Reshaping a nanobody against a nitrite reductase subunit

The target is the small subunit of a bacterial NAD(P)H nitrite reductase. Its binding site is mostly loops, where acidic and polar side chains sit among hydrophobic ones.

Target sequence: MSWTPVCAYAAIPPERGVCALVGDRQVALFRTYEGHVHALDNLDPFSGAYVLSRGIVGTRKGEPTVASPLHKQVFSLVSGTCLDEEAVQVPVYAVRVAGGRVEVSV

Starting nanobody: EVQLVESGGGLVQPGGSLTLSCAASGSISSFRNMAWYRQAPGKKRELVAGISRGGKIFYMDSVKGRFTISRDNAKNSVYLQMNSLRAEDTAVYYCAAVLSRKTPYGYWGQGTLVTVSS

Modelled complex:
Amino acid sequence: MSWTPVCAYAAIPPERGVCALVGDRQVALFRTYEGHVHALDNLDPFSGAYVLSRGIVGTRKGEPTVASPLHKQVFSLVSGTCLDEEAVQVPVYAVRVAGGRVEVSV
Amino acid sequence: EVQLVESGGGLVQPGGSLTLSCAASGSISSFRNMAWYRQAPGKKRELVAGISRGGKIFYMDSVKGRFTISRDNAKNSVYLQMNSLRAEDTAVYYCAAVLSRKTPYGYWGQGTLVTVSS
């Protein structure tokens, strides 16, 4: 498992997302209110646009989520599963915070 | 360790058919979701079709009625039957899968090229 440093933890505002290029993947990074960091693929599978990092962070049934800014479909930040369409999901990437830096493994 | 391997791509004339296959190598686990994506030259990668372990299916609008996704849970395999192919279907097709809620990491194959051309 190879870890890539992508940004300072403090550079991700709470309840917001940022985008990072890790290898050939666009990775959306989210920081929840509780301070946890999650990493999803940035591709919105419904639109084909790389926009999930601009989505609205929320909670549904205790699970952290992001809603796409284009289609409002809601994805679990934990599993990548679309909560509105069971057959659809986005990849989740491993993420860690080490020494104040966010690192992602794709 | 799981790897996804696509096969079945090739050159086909407009109106033709191809079947794509994707099989997991390594330890077999039941995938929660399997899907086909494609990326045409100069375009963004897009979801073509998805299928859940329980058999729920999603198709992008442009392929409905022409493409059929199916899976064989015992073989951890997903298939895409592509009929009535058009030049716009030319792309590298990628298999994607997720194991379970407890291990949500996504897996991607290397891709198989489909070319629809006279």

The site centers on the target's Glu85 to Val92 stretch and a neighboring patch around Phe46. The nanobody meets it with framework residues and its three binding loops, CDR1, CDR2 and CDR3. Numbering is sequential along each chain.

All structures and outcomes here are computed rather than measured, with each effect judged by comparing predicted interfaces. Each mutant is built on and compared with the reference, the best design so far. Replaced residues are always the binder's, and the partners they touch are the target's.

1. N33W replaces a CDR1 asparagine that hydrogen bonds to the backbone of Glu86 and rests against Gln89. Predicted binding is reduced. The mutant cannot be placed reliably, so its contacts are unknown, but tryptophan may be too large to sit this close to the target's backbone.

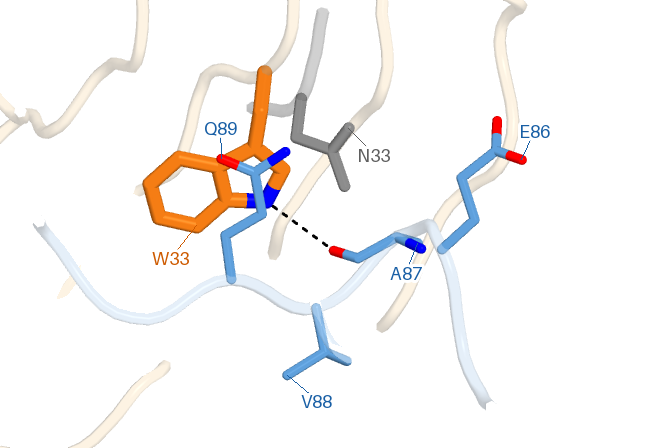
N33W near target Glu86 to Gln89, with the old side chain gray, the new one orange and target residues blue. The close-ups each come from a single predicted structure, whose polar contacts are dashed; only those that persist from model to model count as bonds in the text.

2. Y105A trims a CDR3 tyrosine that lies against Ala94. Predicted binding is improved, and this mutant becomes the reference. Alanine only grazes Val92, and binder Lys44 loses contact with target Tyr50. The contacts do not explain the gain, though a small side chain may let CDR3 settle more comfortably.

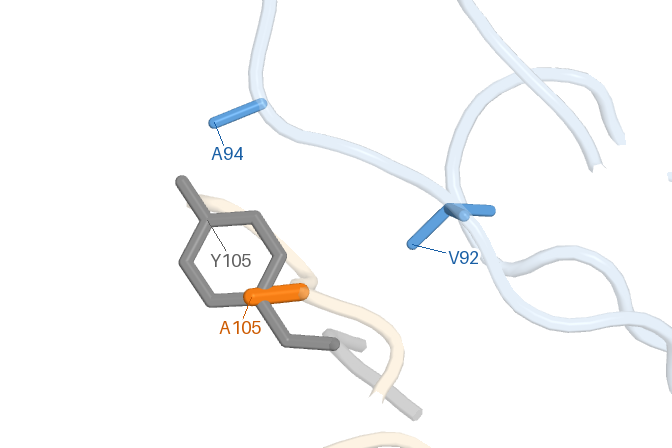
Y105A beside target Val92 and Ala94.

3. I51W+I57F+F58V alters CDR2, where both isoleucines brush Ala87 and Phe58 nestles among Phe46, Glu85 and Val88. This is expected to be a much weaker binder. No dependable complex emerges. Losing the ring at 58 or adding bulk nearby could each be responsible.

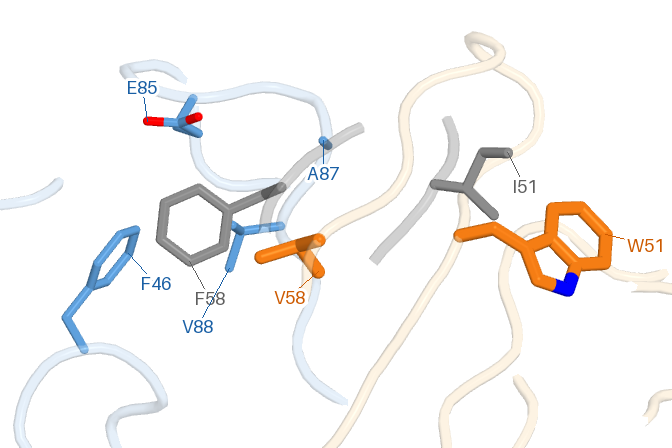
F58V and I51W with target Phe46, Glu85, Ala87 and Val88.

4. F58H+V98Q+A105F changes the same Phe58 and two CDR3 residues, Val98 against Gln89 and Ala105 near Val92. Predicted binding is reduced. The nanobody shifts: His58 keeps its neighbors and hydrogen bonds to Glu85, Gln98 bonds to Thr81, and Phe105 meets Gln89. Binder Tyr37 leaves target Leu43 and Pro45, so the new polar contacts may not repay the lost hydrophobic ones.

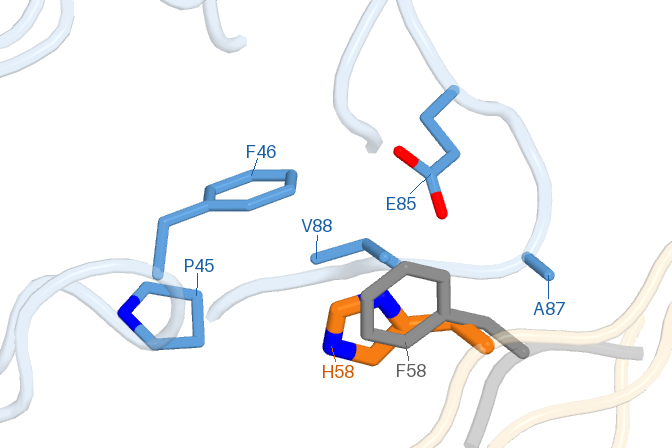
F58H among target Pro45, Phe46, Glu85 and Val88.

5. I57T+V98F+T103S replaces Ile57, which skims Ala87, Val98, which leans on Gln89, and CDR3's Thr103, which has no lasting partner. The mutant is expected to be a stronger binder, and all three replacements carry forward. Phe98 spans Gln89, Val90 and Pro91, while Thr57 and Ser103 make only light contact. Binder Met60 gains target Phe46, though binder Trp108 loses its packing. The ring's broader reach is a plausible cause, but it is not tested alone.

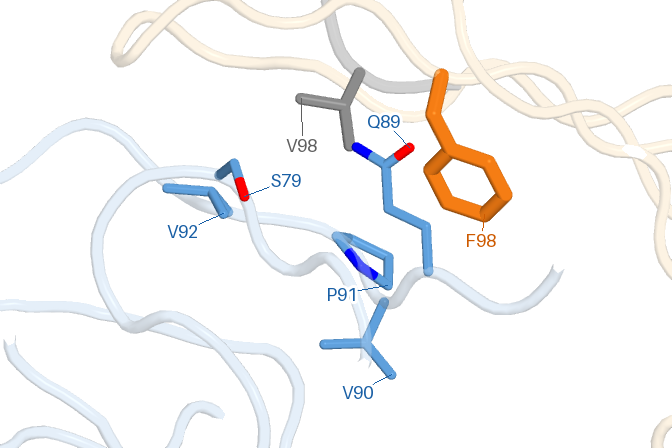
V98F alongside target Gln89, Val90 and Pro91.

6. S52R+F98L+P104L changes CDR2's Ser52, lightly touching Glu86 and Ala87, along with Phe98 on Gln89 to Pro91 and Pro104 on Ala94. Predicted binding is greatly reduced, and the docking becomes uncertain. Arginine may crowd the target loop, or CDR3 may miss its ring and its stiffening proline.

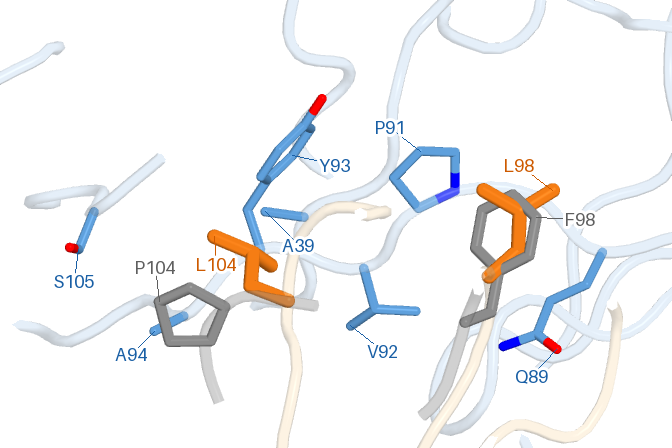
P104L and F98L, overlaid on the earlier design's pose, near target Gln89, Pro91 and Ala94.

7. F58H+F98L+A105Y replaces Phe58 at the Phe46 patch, Phe98 on Gln89 to Pro91, and Ala105, whose backbone now hydrogen bonds to that of Val92. Predicted binding drops sharply. In a shifted pose, His58 loses Glu85, Leu98 trades Val90 and Pro91 for Ser79, and Tyr105 lies on Tyr93 and Ala94 without the backbone bond. Disturbing several anchors together probably accounts for the drop.

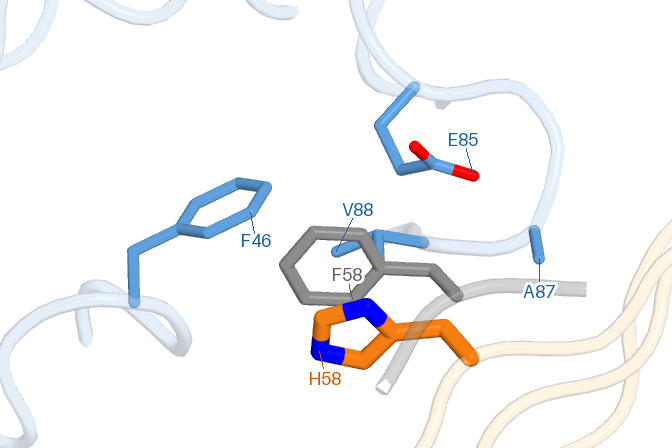
F58H facing target Phe46, Glu85 and Val88.

8. N33V removes an amide that touches Gln89 and hydrogen bonds to the backbones of Glu86 and Ala87. The result is expected to be a weaker binder. Val33 sits against Ala87 and Gln89, the pose moves, and binder Phe58 and Phe98 each lose a partner. Valine's side chain cannot hydrogen bond, which may leave the target loop less firmly held.

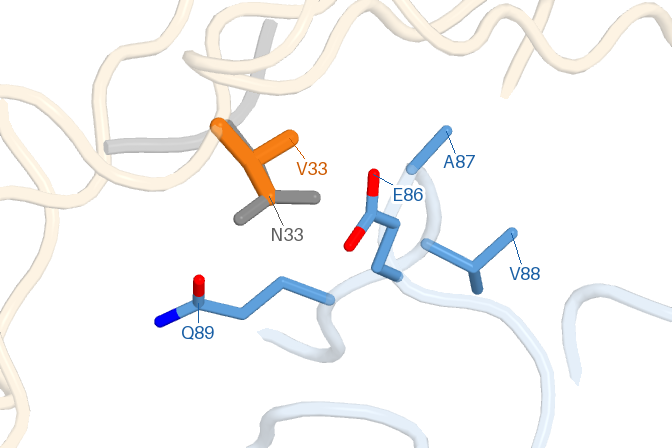
N33V next to target Glu86, Ala87 and Gln89.

9. T57I+F58Y+F98I changes Thr57, at the edge of Glu85 and Ala87, and the two phenylalanines covering the Phe46 patch and Gln89 to Pro91. Predicted binding is reduced. Ile57 and Tyr58 keep the same partners, but Ile98 misses Val90 and binder Lys56 leaves target Glu86. Several small packing losses may add up.

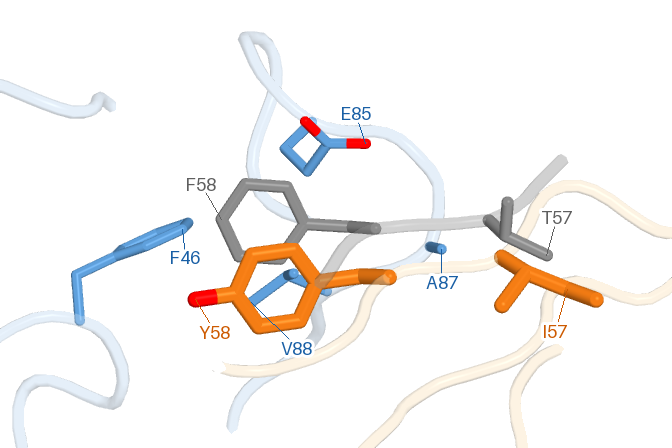
F58Y and T57I with target Phe46, Glu85, Ala87 and Val88.

10. F58L+F98M+K102I swaps both of those rings for nonaromatic hydrophobic side chains and replaces CDR3's Lys102, which has no regular contact. A much weaker binder is expected. Leu58 and Met98 retain their partners and Ile102 grazes Val78, so the contacts offer no clear explanation. Flat, rigid rings may simply fit these surfaces better.

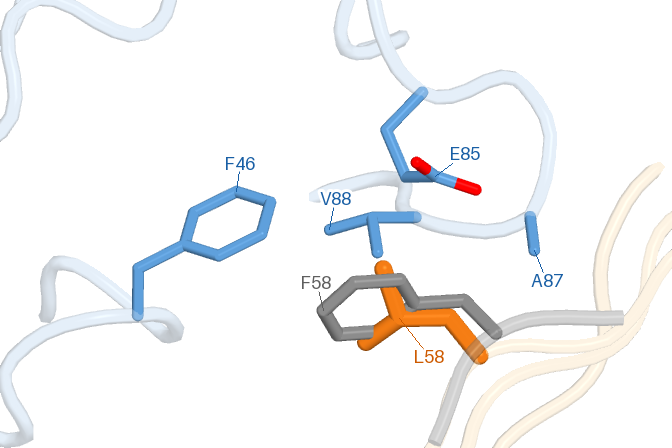
F58L against target Phe46, Glu85 and Val88.

11. G50D+S52G+F98R alters CDR2's Gly50 and Ser52, both just touching Ala87, and Phe98 on Gln89 to Pro91. Predicted binding is greatly reduced, with no trustworthy placement. Aspartate brings negative charge toward an acidic loop, and arginine puts charge on a largely nonpolar surface. Either could be costly.

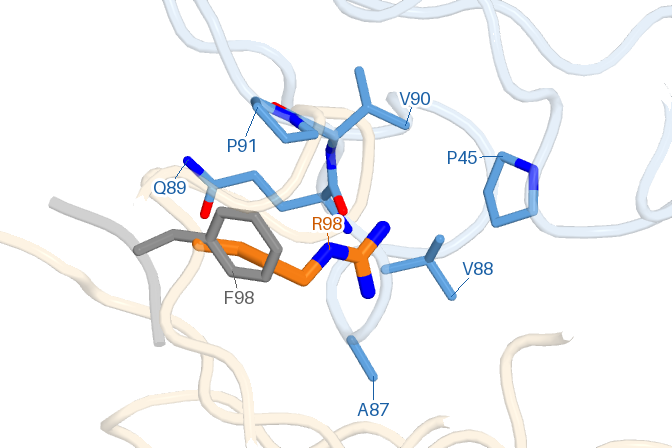
F98R, overlaid on the earlier design's pose, by target Gln89, Val90 and Pro91.

12. K56H+T57M+K102F replaces CDR2's Lys56, which lies along Glu86, Thr57 near Glu85 and Ala87, and the unengaged Lys102. Predicted binding falls steeply, and the complex is poorly defined. Removing two positive charges may weaken attraction to this acidic site.

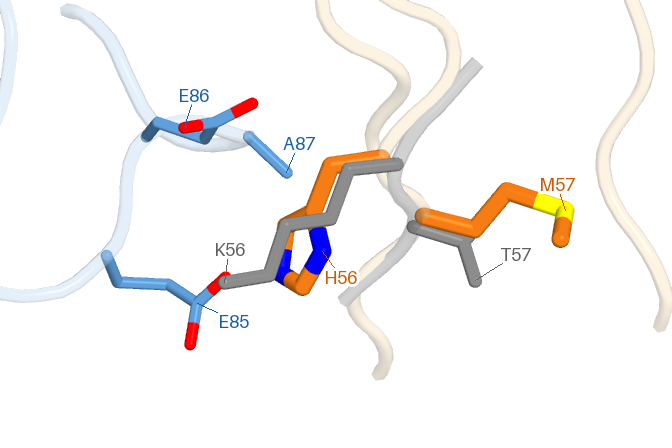
K56H and T57M, overlaid on the earlier design's pose, near target Glu85 to Ala87.

13. R32P+G50A+F58S changes CDR1's Arg32, hydrogen bonded to Thr81, plus Gly50 near Ala87 and Phe58 on the Phe46 patch. This mutant is expected to bind far more weakly. Pro32 only brushes Gln89, Ala50 meets Ala87 and Val88, and Ser58 bonds to Glu85. These contacts probably cannot make up for the missing ring and arginine.

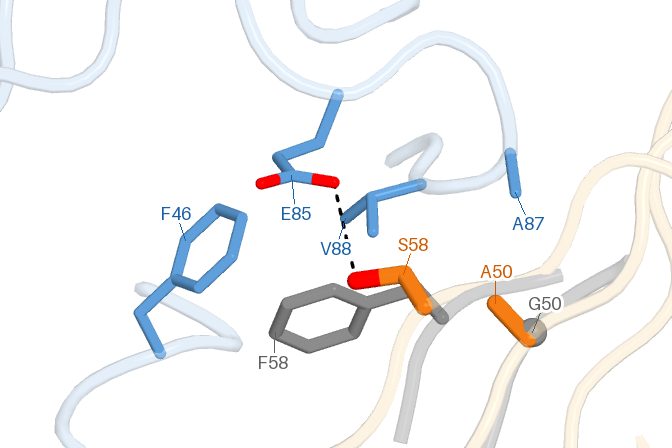
F58S and G50A with target Phe46, Glu85, Ala87 and Val88.

14. G50R+F98W+S103N enlarges Gly50 beside Ala87, Phe98 over Gln89 to Pro91, and Ser103, which skims Val92. Predicted binding is strongly reduced. No reliable arrangement is found, perhaps because arginine or tryptophan needs more room than the interface offers.

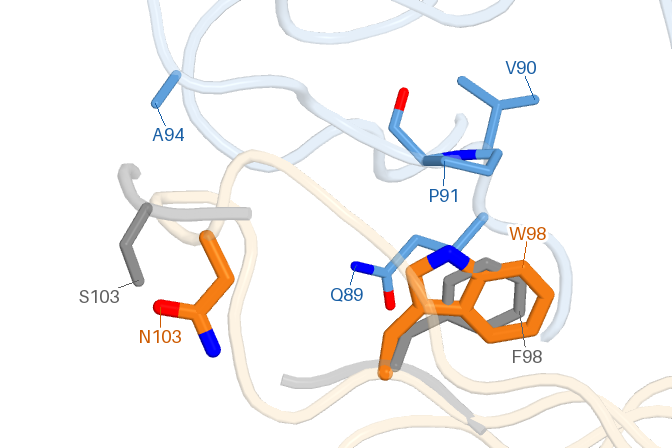
F98W and S103N near target Gln89, Val90, Pro91 and Ala94.

15. N33V+G54S+L99K replaces Asn33, bonded to the backbones of Glu86 and Ala87, CDR2's Gly54, which has no steady partner, and CDR3's Leu99, whose backbone bonds to Gln89. Predicted binding is improved, making this the reference. Val33 rests on Ala87 and Gln89, Ser54 adds a hydrogen bond to Glu86, and Lys99 keeps the backbone bond. Since N33V alone is unfavorable, one or both companions appear to compensate, possibly through the new bond or the added positive charge.

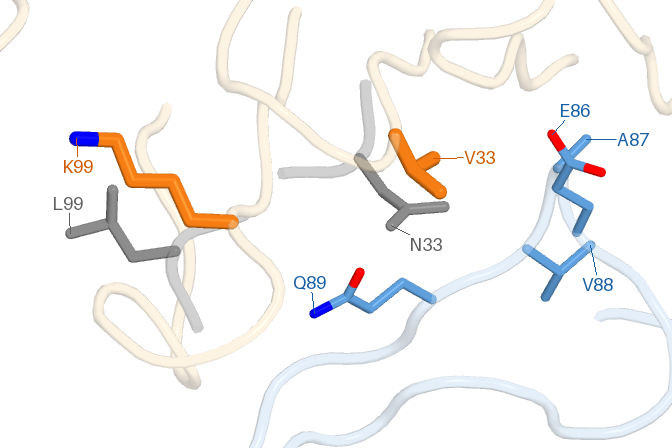
N33V and L99K beside target Glu86 to Gln89.

16. V33I+G50E+S52D changes Val33 on Ala87 and Gln89, Gly50 near Ala87, and Ser52, now hydrogen bonded to Glu86. The mutant is expected to be a far weaker binder. Its position on the target is unresolved, but repulsion between the two new carboxylates and target Glu85 and Glu86 is a reasonable suspect.

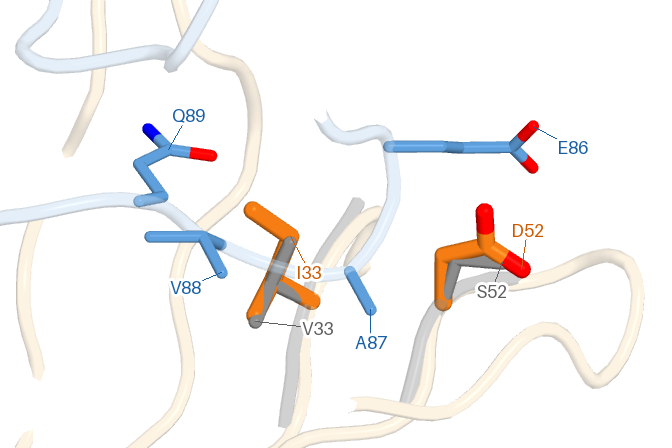
V33I and S52D, overlaid on the earlier design's pose, near target Glu86 to Gln89.

17. K56S shortens a lysine that now both lies against Glu86 and forms a salt bridge with it. Predicted binding is reduced. Ser56 still touches Glu86 but cannot pair with its charge, so this single replacement suggests that the salt bridge matters.

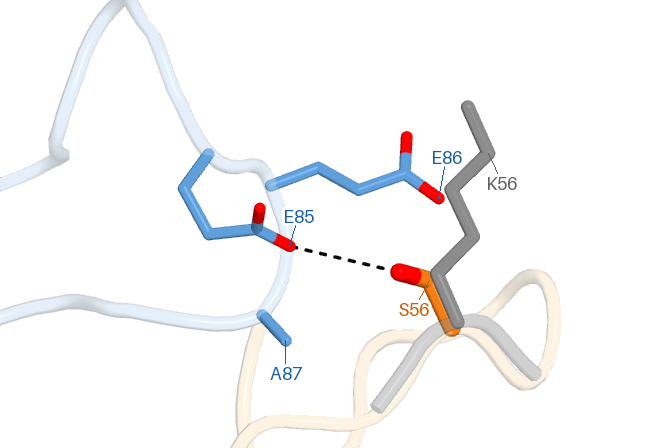
K56S opposite target Glu85, Glu86 and Ala87.

18. V33T+S54H+A105W replaces Val33 on Ala87 and Gln89, Ser54 bonded to Glu86, and Ala105, paired through its backbone with Val92. Predicted binding is much reduced. Both hydrogen bonds survive, Thr33 adds one to Gln89, and Trp105 reaches Tyr93, while binder Arg45 loses its backbone bond to target Tyr50. These contacts hardly explain so large a loss, although the extra bulk may strain the fit.

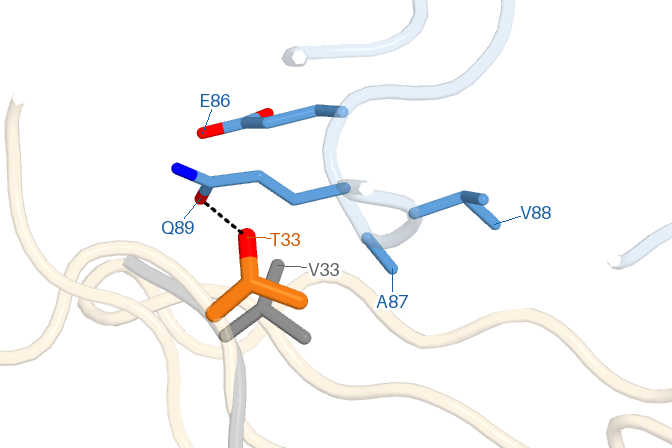
V33T with target Ala87, Val88 and Gln89.

19. V33N+F98G+A105Y restores the starting residues in place of Val33, on Ala87 and Gln89, and Ala105, bonded to Val92, while removing the Phe98 ring from Gln89 and Pro91. A much weaker binder is predicted, with no convincing pose. Glycine probably leaves a gap, and tyrosine at 105 has already fared worse than alanine.

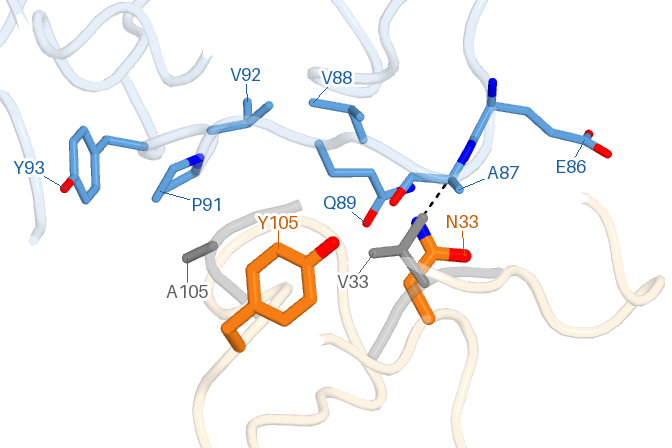
V33N and A105Y near target Ala87, Gln89, Val92 and Tyr93.

The best design is mutant 15, which is expected to be a much stronger binder than the starting nanobody. It carries N33V+G54S+I57T+V98F+L99K+T103S+Y105A, and its interface is predicted with confidence.

Final sequence: EVQLVESGGGLVQPGGSLTLSCAASGSISSFRVMAWYRQAPGKKRELVAGISRSGKTFYMDSVKGRFTISRDNAKNSVYLQMNSLRAEDTAVYYCAAFKSRKSPAGYWGQGTLVTVSS

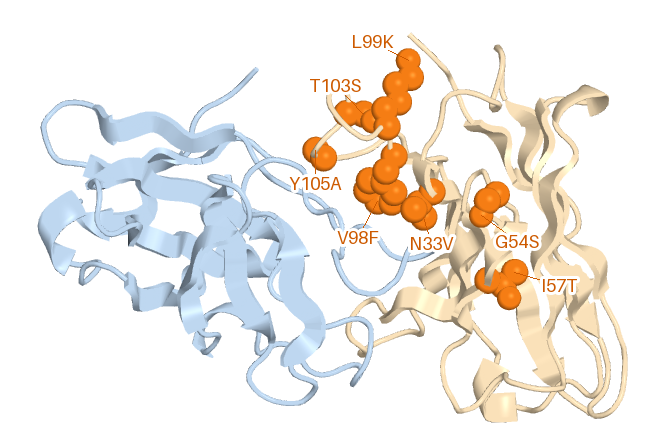
The final complex, with the target pale blue, the binder pale orange and side chains that differ from the start as orange spheres.

The predictions favor a binder with two phenylalanines: Phe58 on target Phe46 and Val88, and Phe98 on target Gln89 and Pro91. Every mutant that gives up either fares worse, although always with other replacements present. Around target Glu86, they favor hydrogen bond donors and positive charge, supplied by binder Ser52, Ser54 and Lys56, with the most direct evidence for the lysine.

Binder position 105 does best as alanine, with the CDR3 backbone bonding to target Val92. Position 33 suits a compact side chain, either asparagine or, when Ser54 and Lys99 accompany it, valine. The predictions argue against large rings at 33 and 105 and, on the less direct evidence of combined replacements, against adding a side chain at Gly50 or bringing acidic residues into CDR2 near the target's glutamates.